# Design review of a nanobody against a DUF2247 domain protein

The starting design was a 116-residue nanobody (VHH), modelled against a largely helical face of a DUF2247 domain-containing protein from Bacilli. Nothing was measured: all structures and effects on binding described here were computed.

Target sequence: MKLADFRKRGLKYSWKTIYVGITQFFLTEEAISDYAVELMEKGDDSEIICDLAWQVDSNDLDQVLSDIKNSFFPNLKVEEIKQEERKLRLIHLTDLKEKNLDEKELLEEITKFYDDHDYPEEMASFIPYMPQEFASTNQDMVNRFYDFLRSEKTKLISELKGNCEQIR

Starting design: EVQLVESGGGLVQAGGSLRLFCAASGFTPEVLMDAWLRQAPGKRREWVALIWDEGIIAYADSVKDRFTISRDNAKNTVSLQMNSLKPEDTAIYFCARLDPGGKKLWGQGTQVTVSS

Predicted complex (target, then binder):
Amino acid sequence: MKLADFRKRGLKYSWKTIYVGITQFFLTEEAISDYAVELMEKGDDSEIICDLAWQVDSNDLDQVLSDIKNSFFPNLKVEEIKQEERKLRLIHLTDLKEKNLDEKELLEEITKFYDDHDYPEEMASFIPYMPQEFASTNQDMVNRFYDFLRSEKTKLISELKGNCEQIR
Amino acid sequence: EVQLVESGGGLVQAGGSLRLFCAASGFTPEVLMDAWLRQAPGKRREWVALIWDEGIIAYADSVKDRFTISRDNAKNTVSLQMNSLKPEDTAIYFCARLDPGGKKLWGQGTQVTVSS
């Protein structure tokens, strides 16, 4: 996943997004320097931004992430983490949809995501090993997955328009 | 293919001066900035001087007023004048270029050793 994937889908990102994305294995450390460079292009010449643009690949990633948190958002709330997780999840699962996998392969990849990301309860209705109200075909679960992506995209775009990012 | 090659490193007494040169071979169509960085033994690589495409310059506090970055666009070179050198300036010095997409091009590095 790259920061360009957010822009492609009209989703905003910030240092919170980078922090959550890296700690939850959606993004690599490259995203730190990519965002720092983007801020430099907008005229940010502060020492912390210059450091993040040039030094992240030579450093302990845990220390770099701590410096980002302390400099830009020292009080990260659970609801903010969940908001960033929902954005990152939407991008990842939309990328899976766009791979044009067959129904079985798609459900296998969706299930792998579910297992790897602490069993998001809002995904349970299209996970083959989870209880279903009725006998479901692979097509039924894939259709629920598509409905889920459409609903999440609408909600996240609406919620982000109502909220301003307070940190760069 | 663009390559960056540093020169001008060596051994110098404390209080002395050195001038580093960085030559770019080949074509770089878009440049956000040129930079000098250094890495001392057992330490992180750190930037010391930056020059943006529009000519804005920044220095790290540790080298401010002692080091001067300059660019010669006609020769496609970047230089670092280092004055009043201290033992703590001992490091491998790298030139680098950053494009607007965040891609970095690195030189091989040149050793600077400042003896007490």
């Amino acid at each position: 996943m790259k920061l360009a994937d957010f822009r492609k889908r009209g989703l905003k990102y910030s240092w919170k997004t980078i922090y959550v994305g890296i700690t939850q294995f959606f993004l690599t450390e490259e995203a730190i320097s990519d965002y720092a460079v983007e801020l430099m292009e907008k005229g940010d010449d502060s020492e912390i931004i210059c450091d993040l643009a040039w030094q992240v690949d030579s450093n302990d990633l845990d220390q770099v992430l701590s410096d980002i948190k302390n400099s830009f958002f020292p009080n990260l709330k659970v609801e903010e983490i969940k908001q960033e997780e929902r954005k990152l999840r939407l991008i990842h699962l939309t990328d899976l949809k766009e791979k044009n996998l067959d129904e079985k392969e798609l459900l296998e990849e969706i299930t792998k995501f579910y297992d790897d990301h602490d069993y998001p309860e809002e995904m349970a209705s299209f996970i083959p090993y989870m209880p279903q109200e009725f006998a479901s075909t692979n097509q039924d679960m894939v259709n629920r997955f598509y409905d889920f992506l459409r609903s999440e995209k609408t909600k996240l775009i609406s919620e982000l328009k109502g909220n301003c990012e307070q940190i760069r | 293919e663009v390559q960056l090659v540093e020169s001008g490193g060596g051994l110098v007494q404390a209080g002395g001066s050195l001038r580093l040169f960085c030559a770019a071979s080949g074509f770089t169509p878009e440049v956000l900035m040129d930079a000098w960085l250094r890495q001392a033994p057992g330490k992180r690589r750190e930037w010391v001087a930056l020059i943006w495409d529009e000519g804005i310059i920044a220095y790290a506090d540790s080298v401010k007023d002692r080091f001067t970055i300059s660019r010669d666009n006609a020769k496609n070179t970047v230089s670092l004048q280092m004055n009043s050198l201290k033992p703590e300036d001992t490091a491998i010095y790298f030139c680098a270029r950053l494009d607007p997409g965040g891609k970095k091009l690195w030189g091989q590095g040149t050793q600077v050793t400042v003896s007490s």

Residues are numbered sequentially along each chain, not by an antibody scheme. The nanobody sat around target Trp54, meeting it with Met33 and Ala35 of CDR1, Leu50 of CDR2, Ala96, Leu98 and Lys104 of CDR3, and framework residues Leu37 and Trp106. Alongside, binder Trp47 lay against target Cys50 and Asp51, and binder Trp52 against target Met40 and Asp45. Each candidate was built from, and compared with, the best design so far, called the incumbent.

## L98V

Binder Leu98 in CDR3, which rested against target Val37 and Trp54, was shortened to valine. Computed binding went down sharply, and the starting design remained the incumbent. The candidate could not be placed on the target with confidence. Valine branches close to the backbone and may have lacked the reach for this hydrophobic patch.

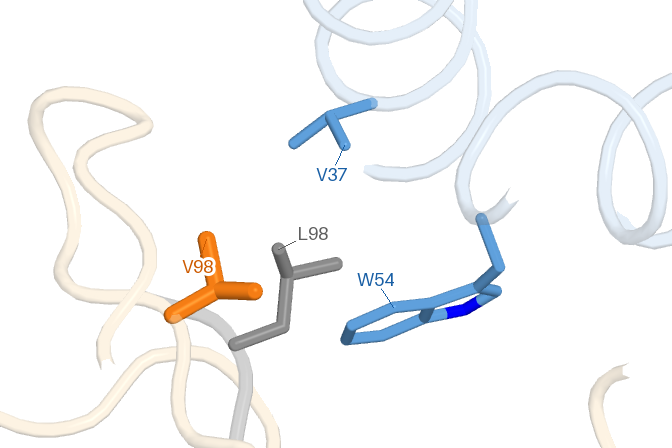
L98V, with the old side chain in gray, the new one in orange, and target Val37 and Trp54 in blue. These views use one predicted model apiece and draw its polar contacts as dashes; the text follows the consensus of the predictions, so the two can differ.

## L98E and G102V

The same leucine became glutamate, while binder Gly102, which grazed target Asp34 and Val37, became valine. The candidate ranked far lower and was dropped. Again no reliable binding position emerged. Burying a carboxylate beside target Val37 and Trp54 would plausibly be costly, though the loss of a flexible glycine may also have disturbed CDR3.

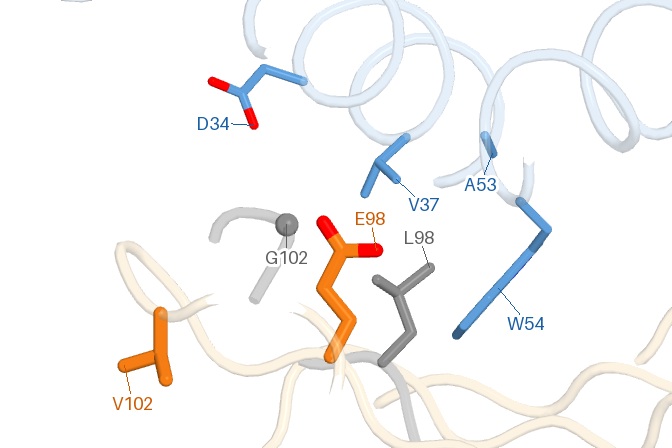
L98E and G102V with target Asp34, Val37, Ala53 and Trp54.

## G102N

Binder Gly102, with its faint contact to target Asp34 and Val37, was changed alone to asparagine. This was predicted to improve binding, and the candidate became the incumbent.

Asn102 lay against target Asp34 and hydrogen-bonded to it. An amide can donate hydrogen bonds to an acidic residue, which probably explained the gain. Elsewhere, binder Arg44 reached target Ser58, and binder Trp52 gained a hydrogen bond to the backbone of target Met40.

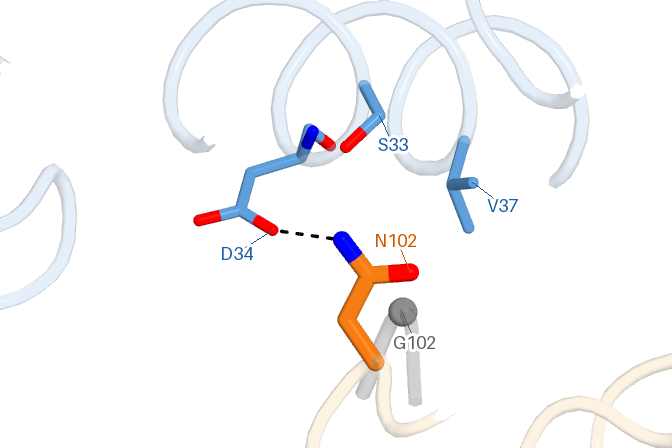
G102N with target Ser33, Asp34 and Val37.

## A58L and L98M

Leucine replaced binder Ala58 in CDR2, which only brushed target Asp45 and Cys50, and methionine replaced binder Leu98 beside target Val37 and Trp54. Computed binding went up, so both substitutions were carried forward.

Leu58 settled against target Asp45, while Met98 kept the old leucine's partners. Binder Arg44 left target Ser58 and formed a salt bridge with target Asp67, binder Trp47 now bonded to target Asp51 through backbone, and binder Leu32 eased away from target Glu41. Greater reach at 58 or a more adaptable chain at 98 could have helped, but neither was tested alone.

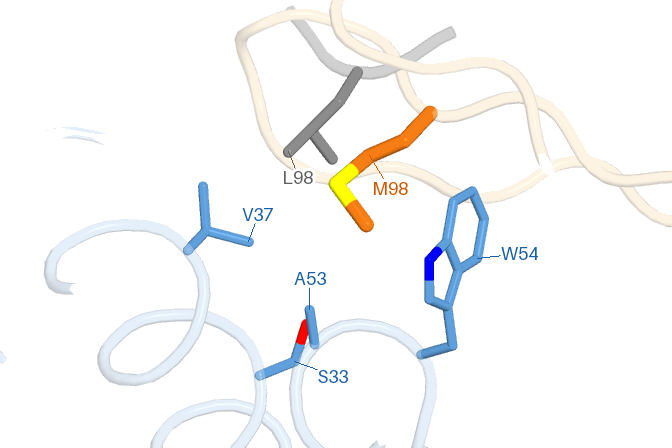
L98M with target Ser33, Val37, Ala53 and Trp54.

## L32N and L50W

Binder Leu32, at the fringe of target Val37 and Glu41, became asparagine, and binder Leu50, seated against target Met40 and Cys50, became tryptophan. The pair was predicted to impair binding severely and was discarded.

Asn32 stayed peripheral. Trp50 added contact with target Ala53 and Trp54, but binder Met33 lost target Met40, and binder Trp47 lost its contact with target Glu47 and its backbone hydrogen bond with target Asp51. The large ring may have made room for itself at its neighbours' expense.

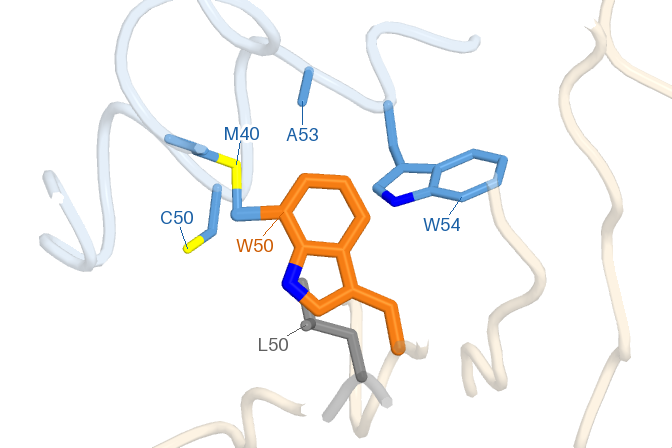
L50W with target Met40, Cys50, Ala53 and Trp54.

## W52I

In the incumbent, binder Trp52 of CDR2 covered target Met40 and Glu41. With isoleucine in its place, the candidate ranked lower and was not kept.

Ile52 scarcely reached Met40 and no longer met Glu41, suggesting that a short, branched side chain could not span the gap. Binder Asn102 also lost target Val37. Its new hydrogen bond to target Ser33, and a contact between binder Asp61 and target Glu47, evidently did not compensate.

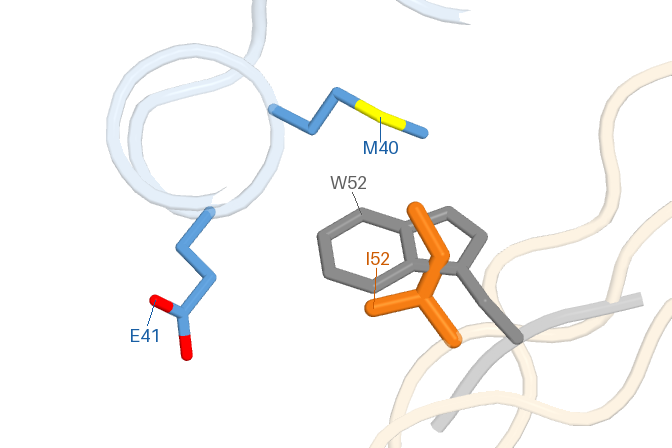
W52I with target Met40 and Glu41.

## K103N and K104Q

In CDR3, binder Lys103 had no lasting target contact and became asparagine. Binder Lys104, which hydrogen-bonded to target Ser33 and lay along Trp54 and Val56, became glutamine. The candidate ranked higher and took over as incumbent.

Gln104 kept the Ser33 bond, hydrogen-bonded to the backbone of target Ala53 and Gln55, and rested against Trp54 and Gln55. Binder Arg45 also bonded to the Gln55 backbone, and binder Met98 reached target Ala53. Glutamine both donates and accepts hydrogen bonds, which likely suited this exposed backbone. Asn103 remained off the target, though a contribution from it could not be excluded.

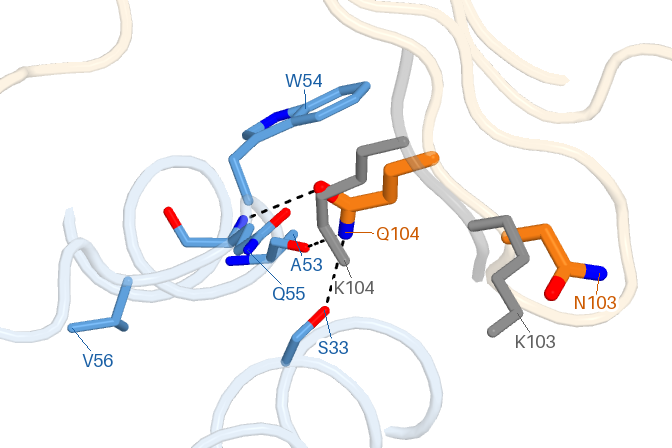
K104Q and K103N with target Ser33, Ala53, Trp54, Gln55 and Val56.

## P29D

Aspartate replaced binder Pro29, a CDR1 residue with no stable contact to the target. Computed binding was essentially unchanged, and the incumbent stayed. Asp29 found no partner either, so the position probably lay too far out for its charge to matter.

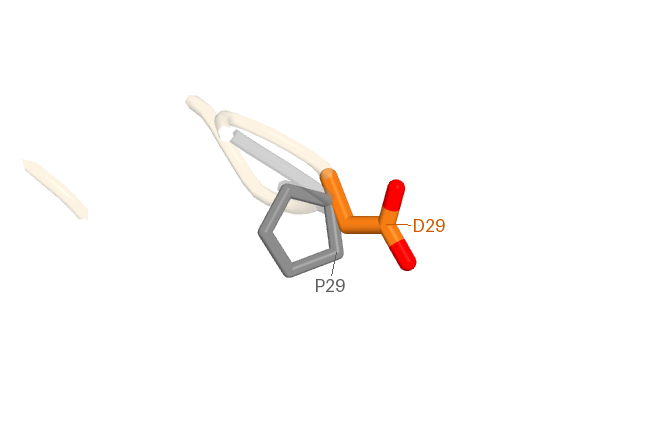
P29D, with no target residue near enough to be drawn.

## A35I and N102Y

Binder Ala35, which touched target Trp54, grew to isoleucine, and binder Asn102, hydrogen-bonded to target Ser33 and Asp34, became tyrosine. Together they were predicted to impair binding, and neither was retained.

Ile35 still met Trp54. Tyr102 spread over target Asp34, Val37 and Glu41 and bonded to Glu41, giving up the asparagine's hydrogen bonds. Binder Arg44 lost a salt bridge to target Asp51, and binder Leu50 and Met98 lost target Cys50 and Ala53, respectively. Either crowding beside Trp54 or the exchange of polar partners could have been responsible.

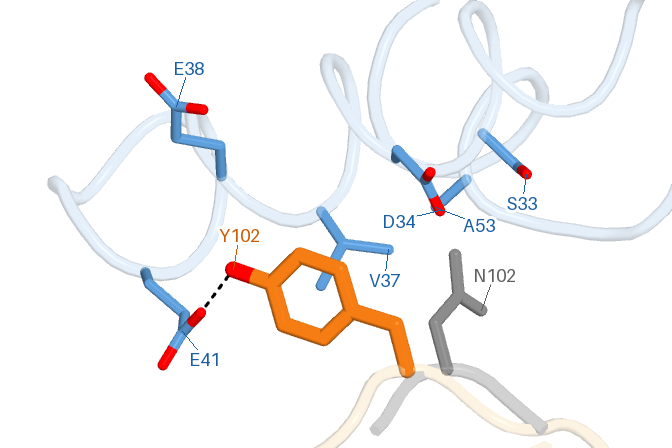
N102Y with target Ser33, Asp34, Val37, Glu38, Glu41 and Ala53.

## D34R and P100Y

The binder's own Asp34 became arginine and its Pro100 became tyrosine; neither had engaged the target consistently. The candidate ranked about level with the incumbent, which was kept.

Arg34 only skimmed target Trp54, and Tyr100 found no steady partner, so both positions seemed to lie outside the main interface. Binder Met98 lost target Ala53 and binder Asn102 its bond to target Ser33, with no evident net cost.

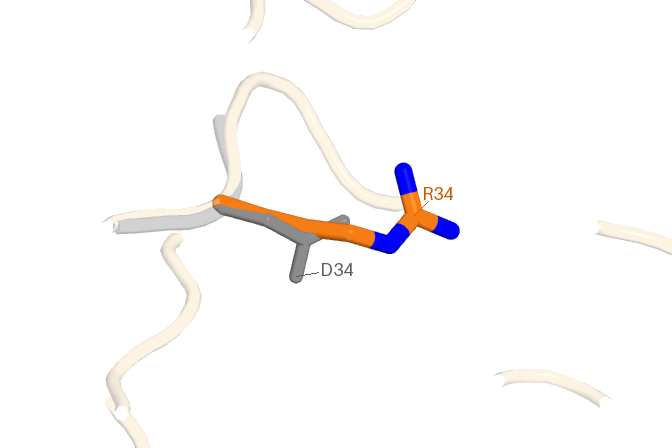
D34R, with no target residue close enough to show.

## W52R and L58D

Arginine replaced binder Trp52 over target Met40 and Glu41, and aspartate replaced binder Leu58 against target Asp45. Predicted binding hardly moved, and the pair was not adopted.

Arg52 lay against Met40 and hydrogen-bonded to its backbone, perhaps supplying the reach that isoleucine had lacked. Asp58 stayed in contact with Asp45 despite their like charges. Both substitutions may have been tolerated, or a gain from one may have masked a loss from the other.

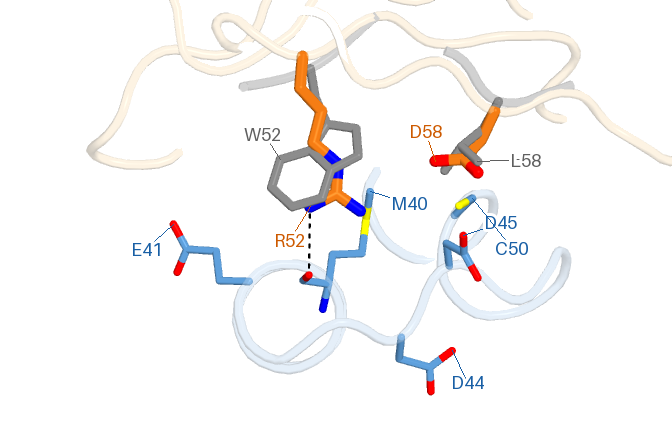
W52R and L58D with target Met40, Glu41, Asp44, Asp45 and Cys50.

## L32I and Q104L

Binder Leu32, in marginal contact with target Val37 and Glu41, became isoleucine. Binder Gln104, hydrogen-bonded to target Ser33 and the backbone of Ala53 and Gln55, became leucine. Computed binding went down, leaving the incumbent in place.

Ile32 had no persistent contact. Leu104 touched target Trp54 and Val56 but made none of the glutamine's hydrogen bonds, and binder Asn102 and Trp106 lost their links to target Ser33 and Gln55, respectively. Leaving polar backbone without its partner was the likelier cause.

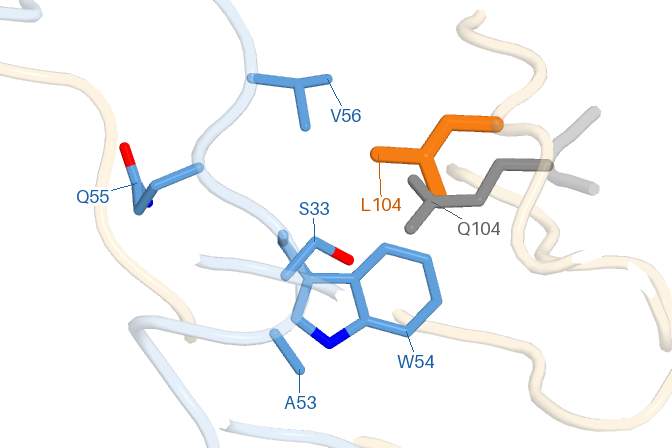
Q104L with target Ser33, Ala53, Trp54, Gln55 and Val56.

## M33E and L58K

Binder Met33, which spanned target Met40 and Trp54, was changed to glutamate, and binder Leu58, next to target Asp45, to lysine. This candidate ranked far below the incumbent and was set aside.

Glu33 touched and hydrogen-bonded to Trp54 but lost Met40, and binder Trp106 lost target Gln55. Lys58 formed a salt bridge with Asp45. The cost of stripping water from a carboxylate in a hydrophobic site plausibly outweighed the new polar bonds, although the substitutions were not separated.

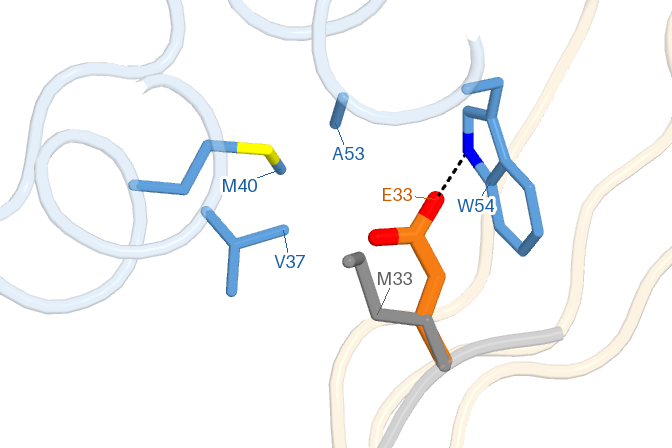
M33E with target Val37, Met40, Ala53 and Trp54.

## L32I

Isoleucine was next tried alone in place of binder Leu32, on the edge of target Val37 and Glu41. No appreciable change in binding was predicted, and the incumbent stood.

Ile32 just brushed Val37, while binder Met98 lost target Ala53 and binder Gln104 its bond to target Ser33. This neutral result pointed to Q104L as the source of the decline when the two were combined.

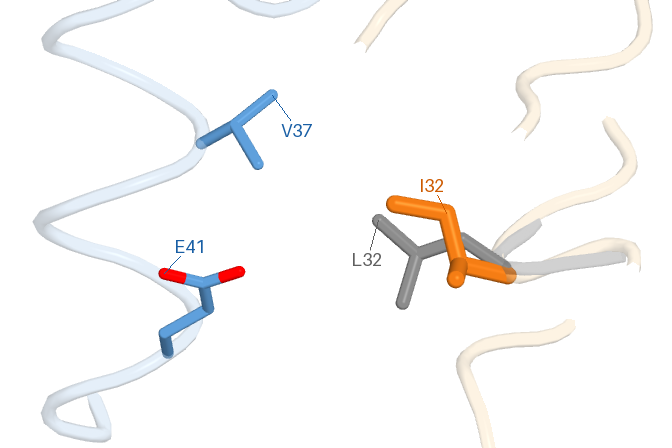
L32I with target Val37 and Glu41.

## D53S and M98K

Binder Asp53, with no regular target partner, became serine, and binder Met98, against target Val37, Ala53 and Trp54, became lysine. Computed binding held about steady, and neither substitution was carried forward.

Ser53 stayed off the target. Lys98 kept Val37 and Trp54 and hydrogen-bonded to the Ala53 backbone, while binder Gln104 lost its bonds to target Ser33 and Ala53. Lysine's long hydrocarbon stem probably stood in for methionine, with its charged tip finding a polar partner.

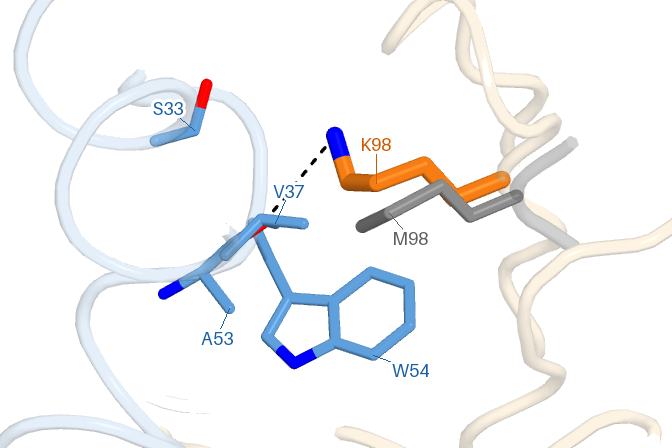
M98K with target Ser33, Val37, Ala53 and Trp54.

## A35Y and L50Y

Tyrosines replaced binder Ala35, beside target Trp54, and binder Leu50, against target Met40 and Cys50. The candidate ranked lower and was passed over.

Both tyrosines kept those contacts, and Tyr50 added a hydrogen bond to the Cys50 backbone. However, binder Met33 lost both Met40 and Trp54, and binder Arg44 lost its salt bridge to target Asp51. As in the candidate carrying L50W, added bulk seemed to displace Met33, though either ring could have done so.

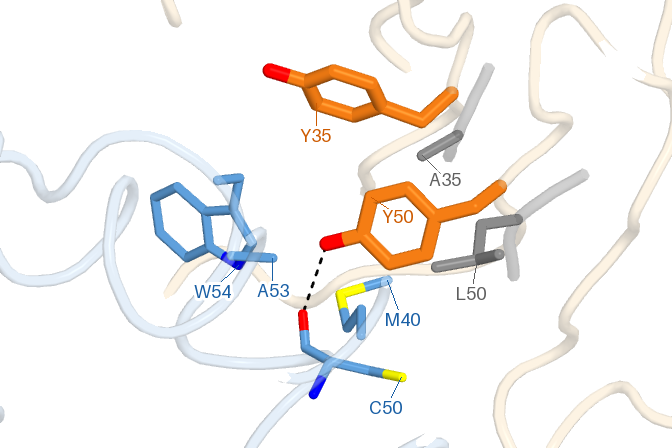
L50Y and A35Y with target Met40, Cys50, Ala53 and Trp54.

## L32G

Binder Leu32, still only glancing off target Val37 and Glu41, was reduced to glycine. The ranking was much the same, and the incumbent was retained. Gly32 made no sustained contact, so the side chain appeared dispensable. That made L50W the stronger suspect in the L32N and L50W pair, although asparagine was never tested alone.

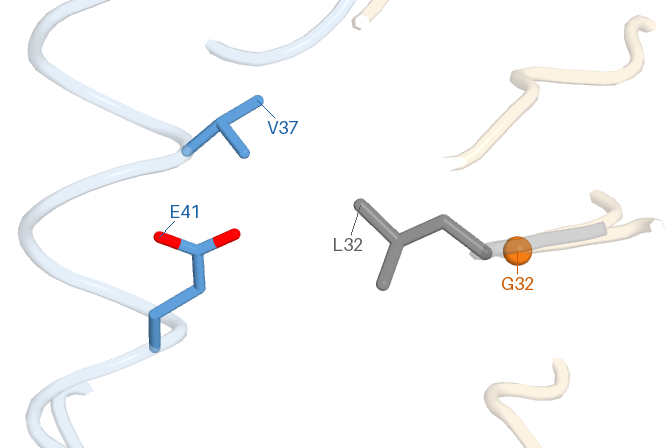
L32G with target Val37 and Glu41.

## The final design: A58L, L98M, G102N, K103N and K104Q

The best design overall was the incumbent established by K103N and K104Q. It ranked far higher than the start in predicted binding, and its interface was modelled with confidence.

Final design: EVQLVESGGGLVQAGGSLRLFCAASGFTPEVLMDAWLRQAPGKRREWVALIWDEGIILYADSVKDRFTISRDNAKNTVSLQMNSLKPEDTAIYFCARMDPGNNQLWGQGTQVTVSS

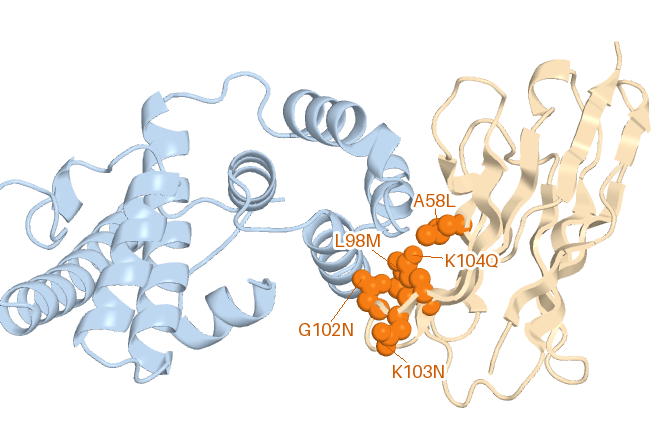
The whole final complex, with the target in pale blue, the binder in pale orange and the side chains that differ from the start as orange spheres.

## What this target wants from a binder

The predictions favored a hydrophobic enclosure for target Trp54, formed by binder Met33, Ala35, Leu37, Trp47, Ala96, Met98 and Trp106. Binder position 98 appeared to need reach: leucine, methionine and lysine served, whereas valine did not. Near target Met40, the preferred arrangement was leucine at binder position 50 and a long side chain at 52, either tryptophan or possibly arginine.

Around that core, the predictions favored amides, with binder Asn102 bonding to target Ser33 and Asp34, and binder Gln104 to the backbone of target Ala53 and Gln55. Binder Arg44 formed salt bridges with target Asp51 and Asp67 but was never varied. Binder positions 29, 32, 34, 53 and 100 showed little to gain, and the preference at 58 remained unresolved.

The predictions argued against short, branched residues at binder positions 52 and 98, and against leucine at 104. On the evidence of paired substitutions only, they also disfavored glutamate at 33 or 98, extra bulk at 35 or 50, and tyrosine at 102. New contacts tended not to raise computed binding when they came at the cost of the existing fit around target Met40 and Trp54.